Researcher: The target is dihydrofolate reductase from Burkholderiales: MKPHISLIVARSQNGVIGKDGKLPWHFPEDLKFFKQITIGKPIIMGRHTWESIGRPLPGRRNVVVTRQPDYKADKAEVVHSLEDAVKLFTPNDNVFIIGGANLYRQALPIVDTAWITEILQDFEGDTTFDSLDLHDWKRVWVEEHPAGESGPWAYRFQRFDRIRHSTY

The starting design is an 84-residue minibinder: MSEFERVQKEIEKFEKAMKKELEKLKGKNLSEEEIFDILLKNFAKMVKNAGFPDDPDERFSIFMQVSGMFDKLIKEYKEEQKKQ

Co-folded model of the target and the binder:
Amino acid sequence: MKPHISLIVARSQNGVIGKDGKLPWHFPEDLKFFKQITIGKPIIMGRHTWESIGRPLPGRRNVVVTRQPDYKADKAEVVHSLEDAVKLFTPNDNVFIIGGANLYRQALPIVDTAWITEILQDFEGDTTFDSLDLHDWKRVWVEEHPAGESGPWAYRFQRFDRIRHSTY
Amino acid sequence: MSEFERVQKEIEKFEKAMKKELEKLKGKNLSEEEIFDILLKNFAKMVKNAGFPDDPDERFSIFMQVSGMFDKLIKEYKEEQKKQ
């Protein structure tokens, strides 16, 4: 049986996660929240994300997805597909997809919980993370933050759980 | 200068420098992996020189700011290479 699968991402209220390859925002509270939610849990990432950090994120089991068959990642586990990453875990595990963009797209159909930081500002952008369909997702938690705490915009941390439609 | 402004300024400076570096390498027929390694090496220098904490979570956070830029720069280099 598959584990509980979560993703964690930040987006603007109009769905932007990037413009010209950059995020239009940065704030330390998002990093603090990321750590709080993921600590003690397995994390799954693409190879380029792994190489950018150079070593494991501490206090978490690091799993690297790459199509390179002989890839080695010191003190991390290497698998060759998202499906193979998921197979490492049991239903008692809560695993986190942490990026990049390609891995988010692959994972979204199988994600059970989405942690979404929403920046309450419209941004121009060329890379998006679409709004969740609220027929299929329920917001079960939100924490509102006013403008001025860590940057010029208000933001909110949110948890959405996928609604499993029962049969008769 | 707020931390927002400092991070954005460093990222903009990094992007400009990488465009210059890749322009100098025009015609060298670099692979995507070779270009990624160049970008990553200079990213590591930027993180160190800008005084960002030597912490994997902080490095992850800064990398997520620029990961799409790496992809875009690589794509642009490879497309320019095809015209030649």
């Amino acid at each position: 049986m598959k584990p509980h699968i979560s993703l964690i991402v930040a987006r603007s209220q109009n769905g932007v996660i990037g413009k010209d390859g950059k995020l239009p925002w940065h704030f330390p509270e998002d990093l603090k929240f990321f750590k709080q939610i993921t600590i003690g849990k397995p994390i799954i990432m693409g190879r380029h994300t792994w190489e950018s950090i150079g070593r494991p994120l501490p206090g978490r089991r690091n799993v690297v997805v790459t199509r390179q068959p002989d890839y080695k990642a010191d003190k991390a586990e290497v698998v060759h597909s998202l499906e193979d990453a998921v197979k490492l875990f049991t239903p008692n595990d809560n695993v986190f997809i942490i990026g990049g963009a390609n891995l988010y797209r692959q994972a979204l159909p199988i994600v059970d919980t989405a942690w979404i930081t929403e920046i309450l500002q419209d941004f121009e952008g060329d890379t998006t993370f679409d709004s969740l369909d609220l027929h299929d997702w329920k917001r079960v938690w939100v924490e509102e933050h006013p403008a001025g705490e860590s940057g010029p915009w208000a933001y909110r941390f949110q948890r959405f759980d996928r609604i499993r439609h029962s049969t008769y | 200068m707020s931390e927002f402004e400092r991070v954005q300024k460093e990222i903009e400076k990094f992007e400009k420098a990488m465009k210059k570096e890749l322009e100098k390498l025009k015609g060298k027929n670099l692979s995507e992996e070779e270009i990624f390694d160049i970008l990553l090496k200079n990213f590591a220098k930027m993180v160190k020189n800008a005084g960002f904490p030597d912490d994997p979570d902080e490095r992850f956070s800064i990398f997520m700011q620029v990961s799409g830029m790496f992809d875009k720069l690589i794509k642009e280099y490879k497309e320019e290479q095809k015209k030649q």

Where does it sit?

Modeller: All structures and outcomes here are computed, not measured. The binder's third helix runs along a cleft lined by the target's L31, F34, T49, I53 and I98. Its first helix lies against the target loop around K22 and H26, and its second meets the target helix spanning R47 to S52.

Researcher: With F60->L, is the binder predicted to become less sticky toward the target?

Modeller: No, about equally sticky. In helix 3, F60 rests against the target's F34, T49, I53 and I98. Leucine reaches only F34 and I53, which suggests that a smaller hydrophobic side chain suffices. The starting sequence remains the working design.

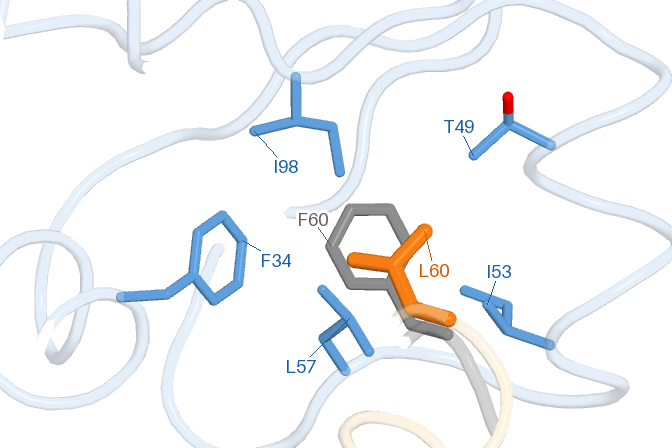
F60->L near target F34, T49, I53 and I98, with the old side chain gray, the new one orange and target residues blue. Throughout, dashed lines are the polar contacts of just the one model drawn; the description keeps to bonds found in a majority of the models.

Researcher: Is the V66->T variant expected to bind less or more avidly than the working design?

Modeller: Less avidly, so valine stays. Either residue at this helix 3 position only grazes the target's G21, so the contacts don't explain the loss. Threonine's hydroxyl may be unwelcome in nonpolar surroundings.

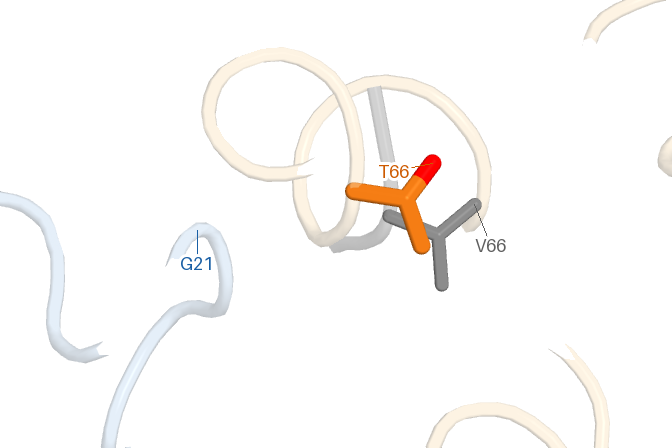
V66->T beside target G21.

Researcher: What is the expected affinity change for F63->N?

Modeller: A large decrease. F63 in helix 3 lies against the target's H48, T49 and S52, whereas the variant cannot be placed reliably on the target. A small polar amide probably cannot replace the ring's broad surface.

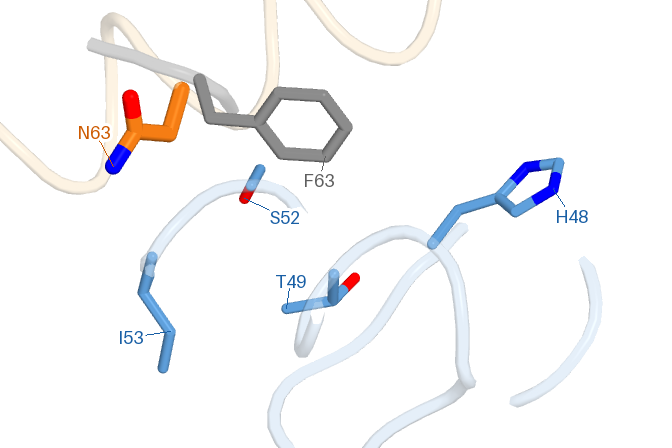
F63->N laid onto the earlier design's pose, with target H48, T49, S52 and I53.

Researcher: Would I11->K bind better or worse?

Modeller: Better, by prediction, and it joins the working design. Isoleucine in helix 1 touches the target's K22. Lysine keeps that contact and adds a hydrogen bond to the backbone of target L23. Its long reach and terminal amine plausibly suit a loop with accessible carbonyls.

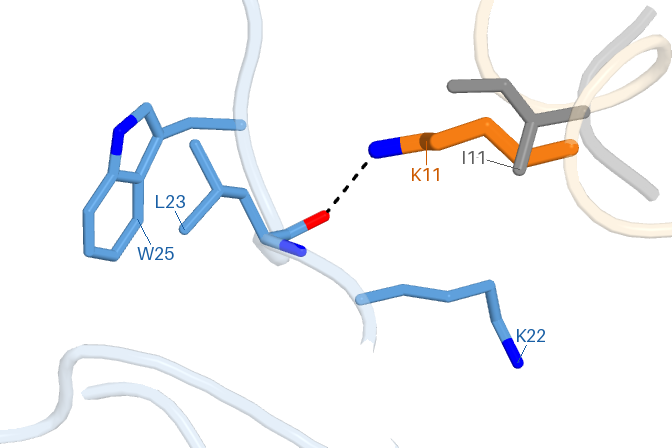
I11->K with target K22, L23 and W25.

Researcher: What outcome would you anticipate from E3->D?

Modeller: Essentially no change in predicted binding, so E3 stays. This helix 1 glutamate just brushes the target's H26, and the shorter aspartate makes no lasting contact. Hydrogen bonds appear elsewhere, to target H48 and G18, while the binder's K11 loses its bond to target L23. These changes may offset each other.

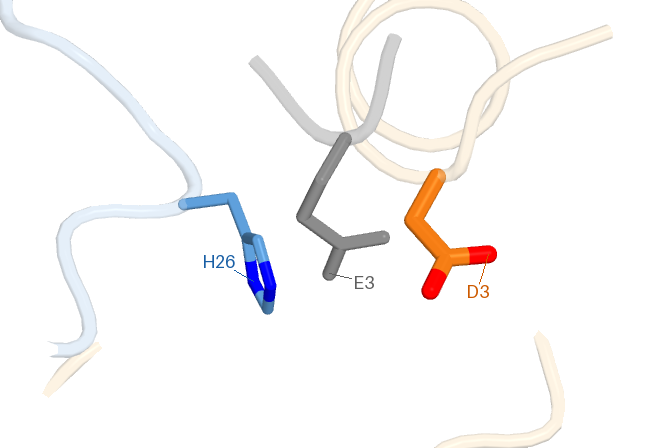
E3->D near target H26.

Researcher: Does E33->D + G68->L make the binder less sticky?

Modeller: No, it is modelled as about equally sticky, and the pair is not adopted. In helix 2, aspartate keeps the salt bridge to target R47 but drops a hydrogen bond to target Q68. In helix 3, leucine trades glycine's backbone bond with target G21 for contact with target R11. The binder also shifts, blurring the separate effects.

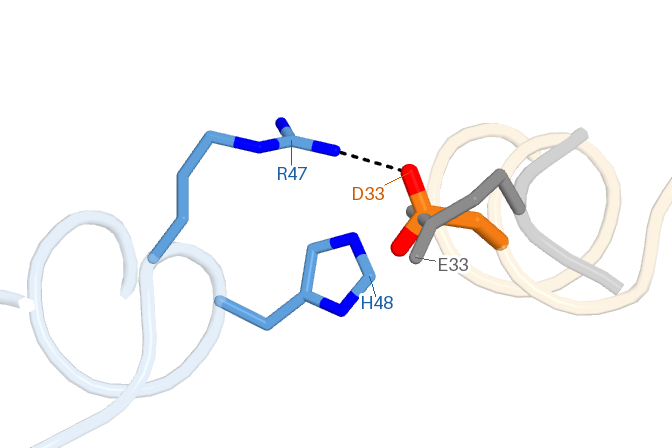
E33->D with target R47 and H48, the old binder laid onto the new pose.

Researcher: Would R59->A + S61->F bind less or more avidly?

Modeller: Less avidly, the prediction says. Both sit in helix 3. Alanine still touches the target's I53 and removes a positive charge near its R55, but loses arginine's hydrogen bond to the target's S52 backbone. Phenylalanine keeps serine's contact with target L31 and also meets target D30. The lost bond or a bulky ring beside an acid could be responsible.

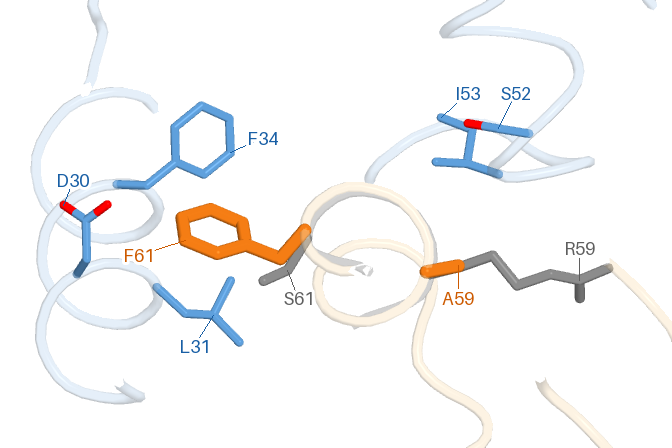
R59->A + S61->F with target D30, L31, F34, S52 and I53.

Researcher: What affinity change is expected for P53->E?

Modeller: A large increase, and the mutation is carried forward. Neither residue, in the loop before helix 3, touches the target consistently. Elsewhere, the binder's E3 gains a hydrogen bond to target H26, and its K11 gains one to the backbone of target W25. Local contacts don't explain the gain. Replacing proline may let the helices settle differently, or the negative charge may suit the target's arginine-bearing loop.

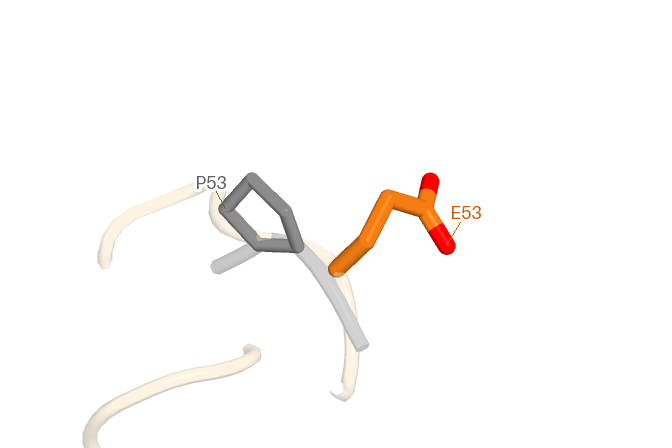
P53->E, with no target residue close enough to be drawn.

Researcher: Would G27->D + M69->Q bind better or worse than the working design?

Modeller: Worse, as modelled. Binder position 27 is in a loop and makes no stable target contact either way. In helix 3, glutamine preserves methionine's backbone bond to target G21 and its contacts with target G21 and K22. The cause is unclear: the binder's loop may need glycine's flexibility, or position 69 may prefer a nonpolar side chain.

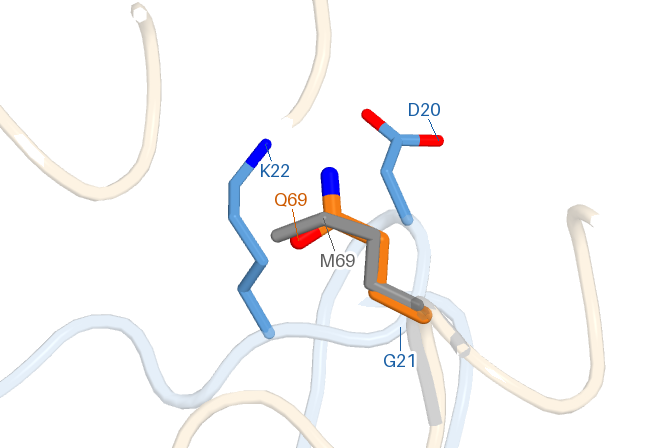
M69->Q with target D20, G21 and K22.

Researcher: What would you anticipate for F43->V?

Modeller: A steep decline in predicted binding. F43 in helix 2 only skims the target's S52, and valine loses even that. The binder's D54 also loses its salt bridge to target R55, and its P56 and D57 lose contact with target I53 and L31, respectively. The ring probably braces the binder from within, positioning helix 3.

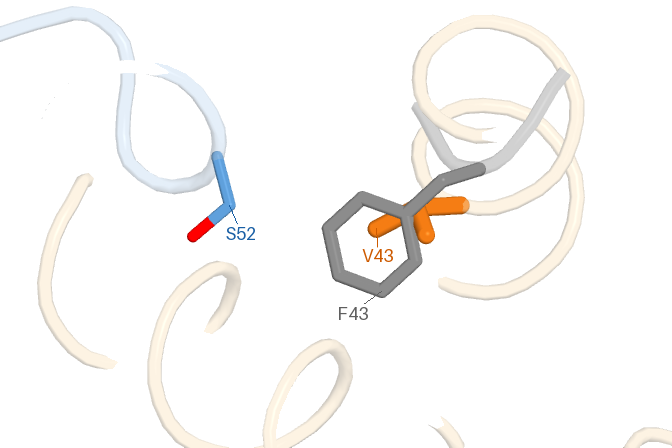
F43->V near target S52.

Researcher: With E33->D + F63->Y, does the binder become less sticky?

Modeller: No, it is predicted to be stickier, and both mutations enter the working design. Aspartate retains the salt bridge to target R47, and tyrosine covers target H48, T49 and S52 as phenylalanine does. A hydroxyl-bearing ring may suit that polar patch, but the contacts are unchanged, and neither mutation appears alone, so neither can take the credit.

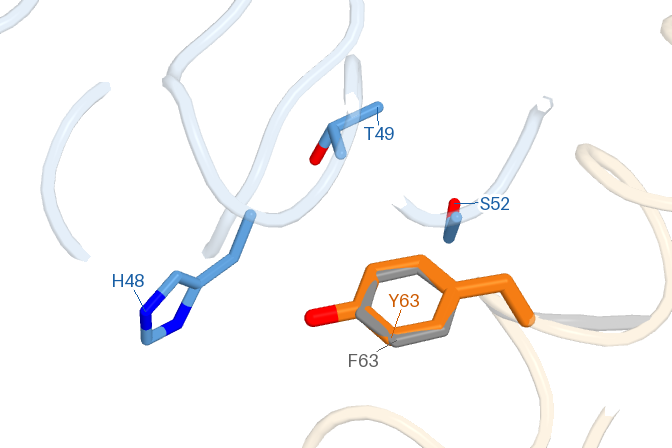
F63->Y with target H48, T49 and S52.

Researcher: Is Q8->I + Q65->I predicted to bind less or more avidly?

Modeller: Far less avidly. In helix 1, position 8 goes from glancing contact with the target loop to resting on its P24. In helix 3, Q65 hydrogen-bonds to target H26 and pairs backbone to backbone with target L23. Isoleucine there touches target W25 and H26 but makes neither bond. The binder's K11 and E15 also lose polar links to this loop. Disruption of that network is a likely cause, though either mutation could contribute.

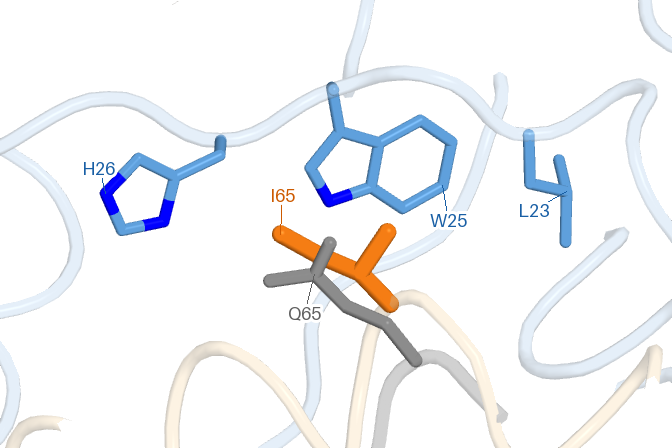
Q65->I with target L23, W25 and H26.

Researcher: How is affinity expected to change with I62->N?

Modeller: It is expected to fall sharply. I62 in helix 3 scarcely reaches target H26, and asparagine only brushes target L23, W25 and H26. Yet the binder moves, separating its E3 from target H26 and its F4 from target W25. Isoleucine may provide hydrophobic support that keeps helix 1 in place.

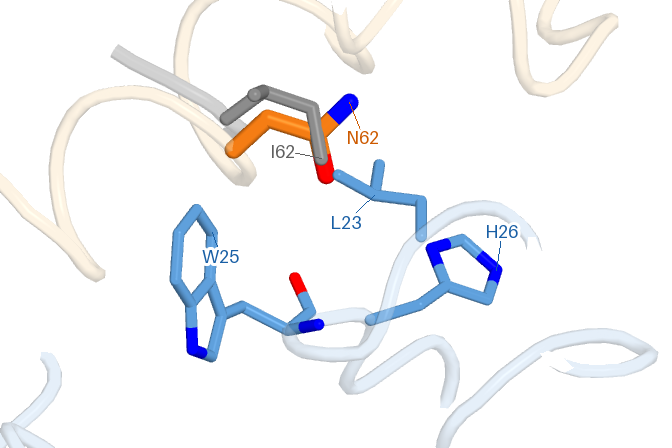
I62->N with target L23, W25 and H26.

Researcher: Would F60->Y bind better or worse?

Modeller: Worse, according to the prediction. Tyrosine keeps the contacts with target F34, T49, I53 and I98, and adds a hydrogen bond to that I98's backbone. However, helix 1 loses contacts, including the salt bridge from E15 to target K22. Since leucine is tolerated, this pocket seems to prefer nonpolar side chains, and burying a hydroxyl may cost more than the bond returns.

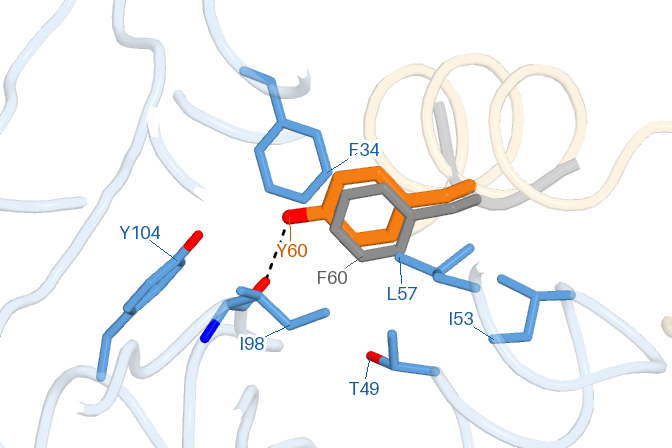
F60->Y with target F34, T49, I53, I98 and Y104.

Researcher: What outcome would you anticipate for V7->Q?

Modeller: A large decline in computed binding. Valine in helix 1 sits against the target's H26, while glutamine meets its P24 instead. The binder shifts, and its E3 and F4 come away from target H26 and W25, respectively. A compact nonpolar side chain seems to keep this helix aligned.

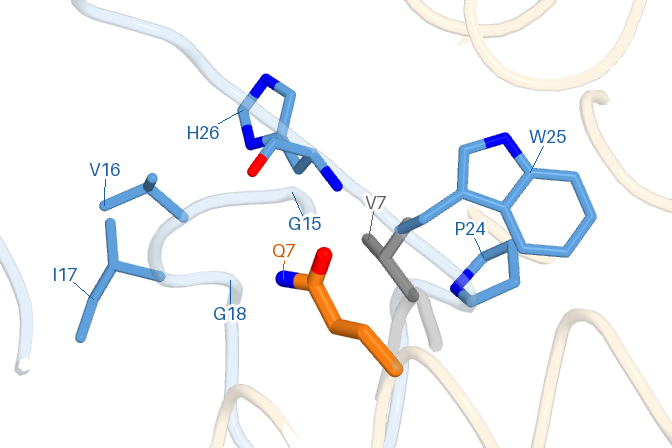
V7->Q with target I17, P24, W25 and H26, the old binder laid onto the new pose.

Researcher: Which design is best overall?

Modeller: The one carrying I11->K + E33->D + P53->E + F63->Y. It is predicted to bind far better than the start, and its interface is modelled with confidence.

Its sequence is: MSEFERVQKEKEKFEKAMKKELEKLKGKNLSEDEIFDILLKNFAKMVKNAGFEDDPDERFSIYMQVSGMFDKLIKEYKEEQKKQ

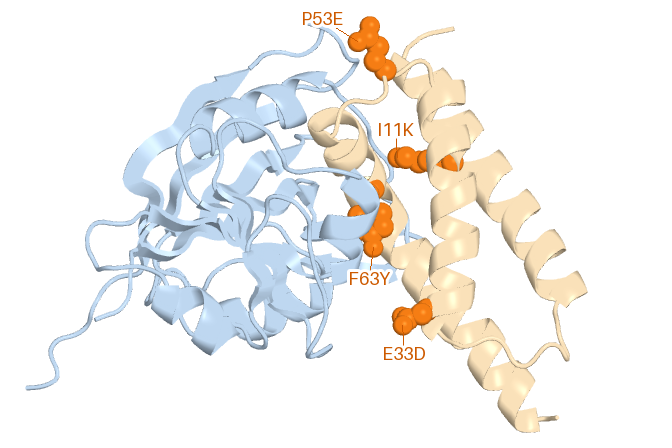
The final complex, with the target pale blue, the binder pale orange and side chains that differ from the start as orange spheres.

Researcher: What does this target want from a binder?

Modeller: In helix 3, the predictions favor a nonpolar residue at 60 for the pocket around target F34 and I53, and an aromatic ring at 63 over target H48, T49 and S52. Along the target loop from G21 to H26, they favor compact V7 and hydrogen-bonding K11 on the binder, and probably Q65, though that evidence comes from paired mutations. Binder acids at 33, 54 and 57 meet the target's R47, R55 and R60.

Behind the interface, the predictions favor glutamate over proline at binder position 53, and keeping the hydrophobic F43, I62 and V66. They argue against a hydroxyl at 60, polar amides at 7, 62 or 63, and shrinking 43. A residue that hardly touches the target can still matter greatly, and an added hydrogen bond does not guarantee stronger predicted binding.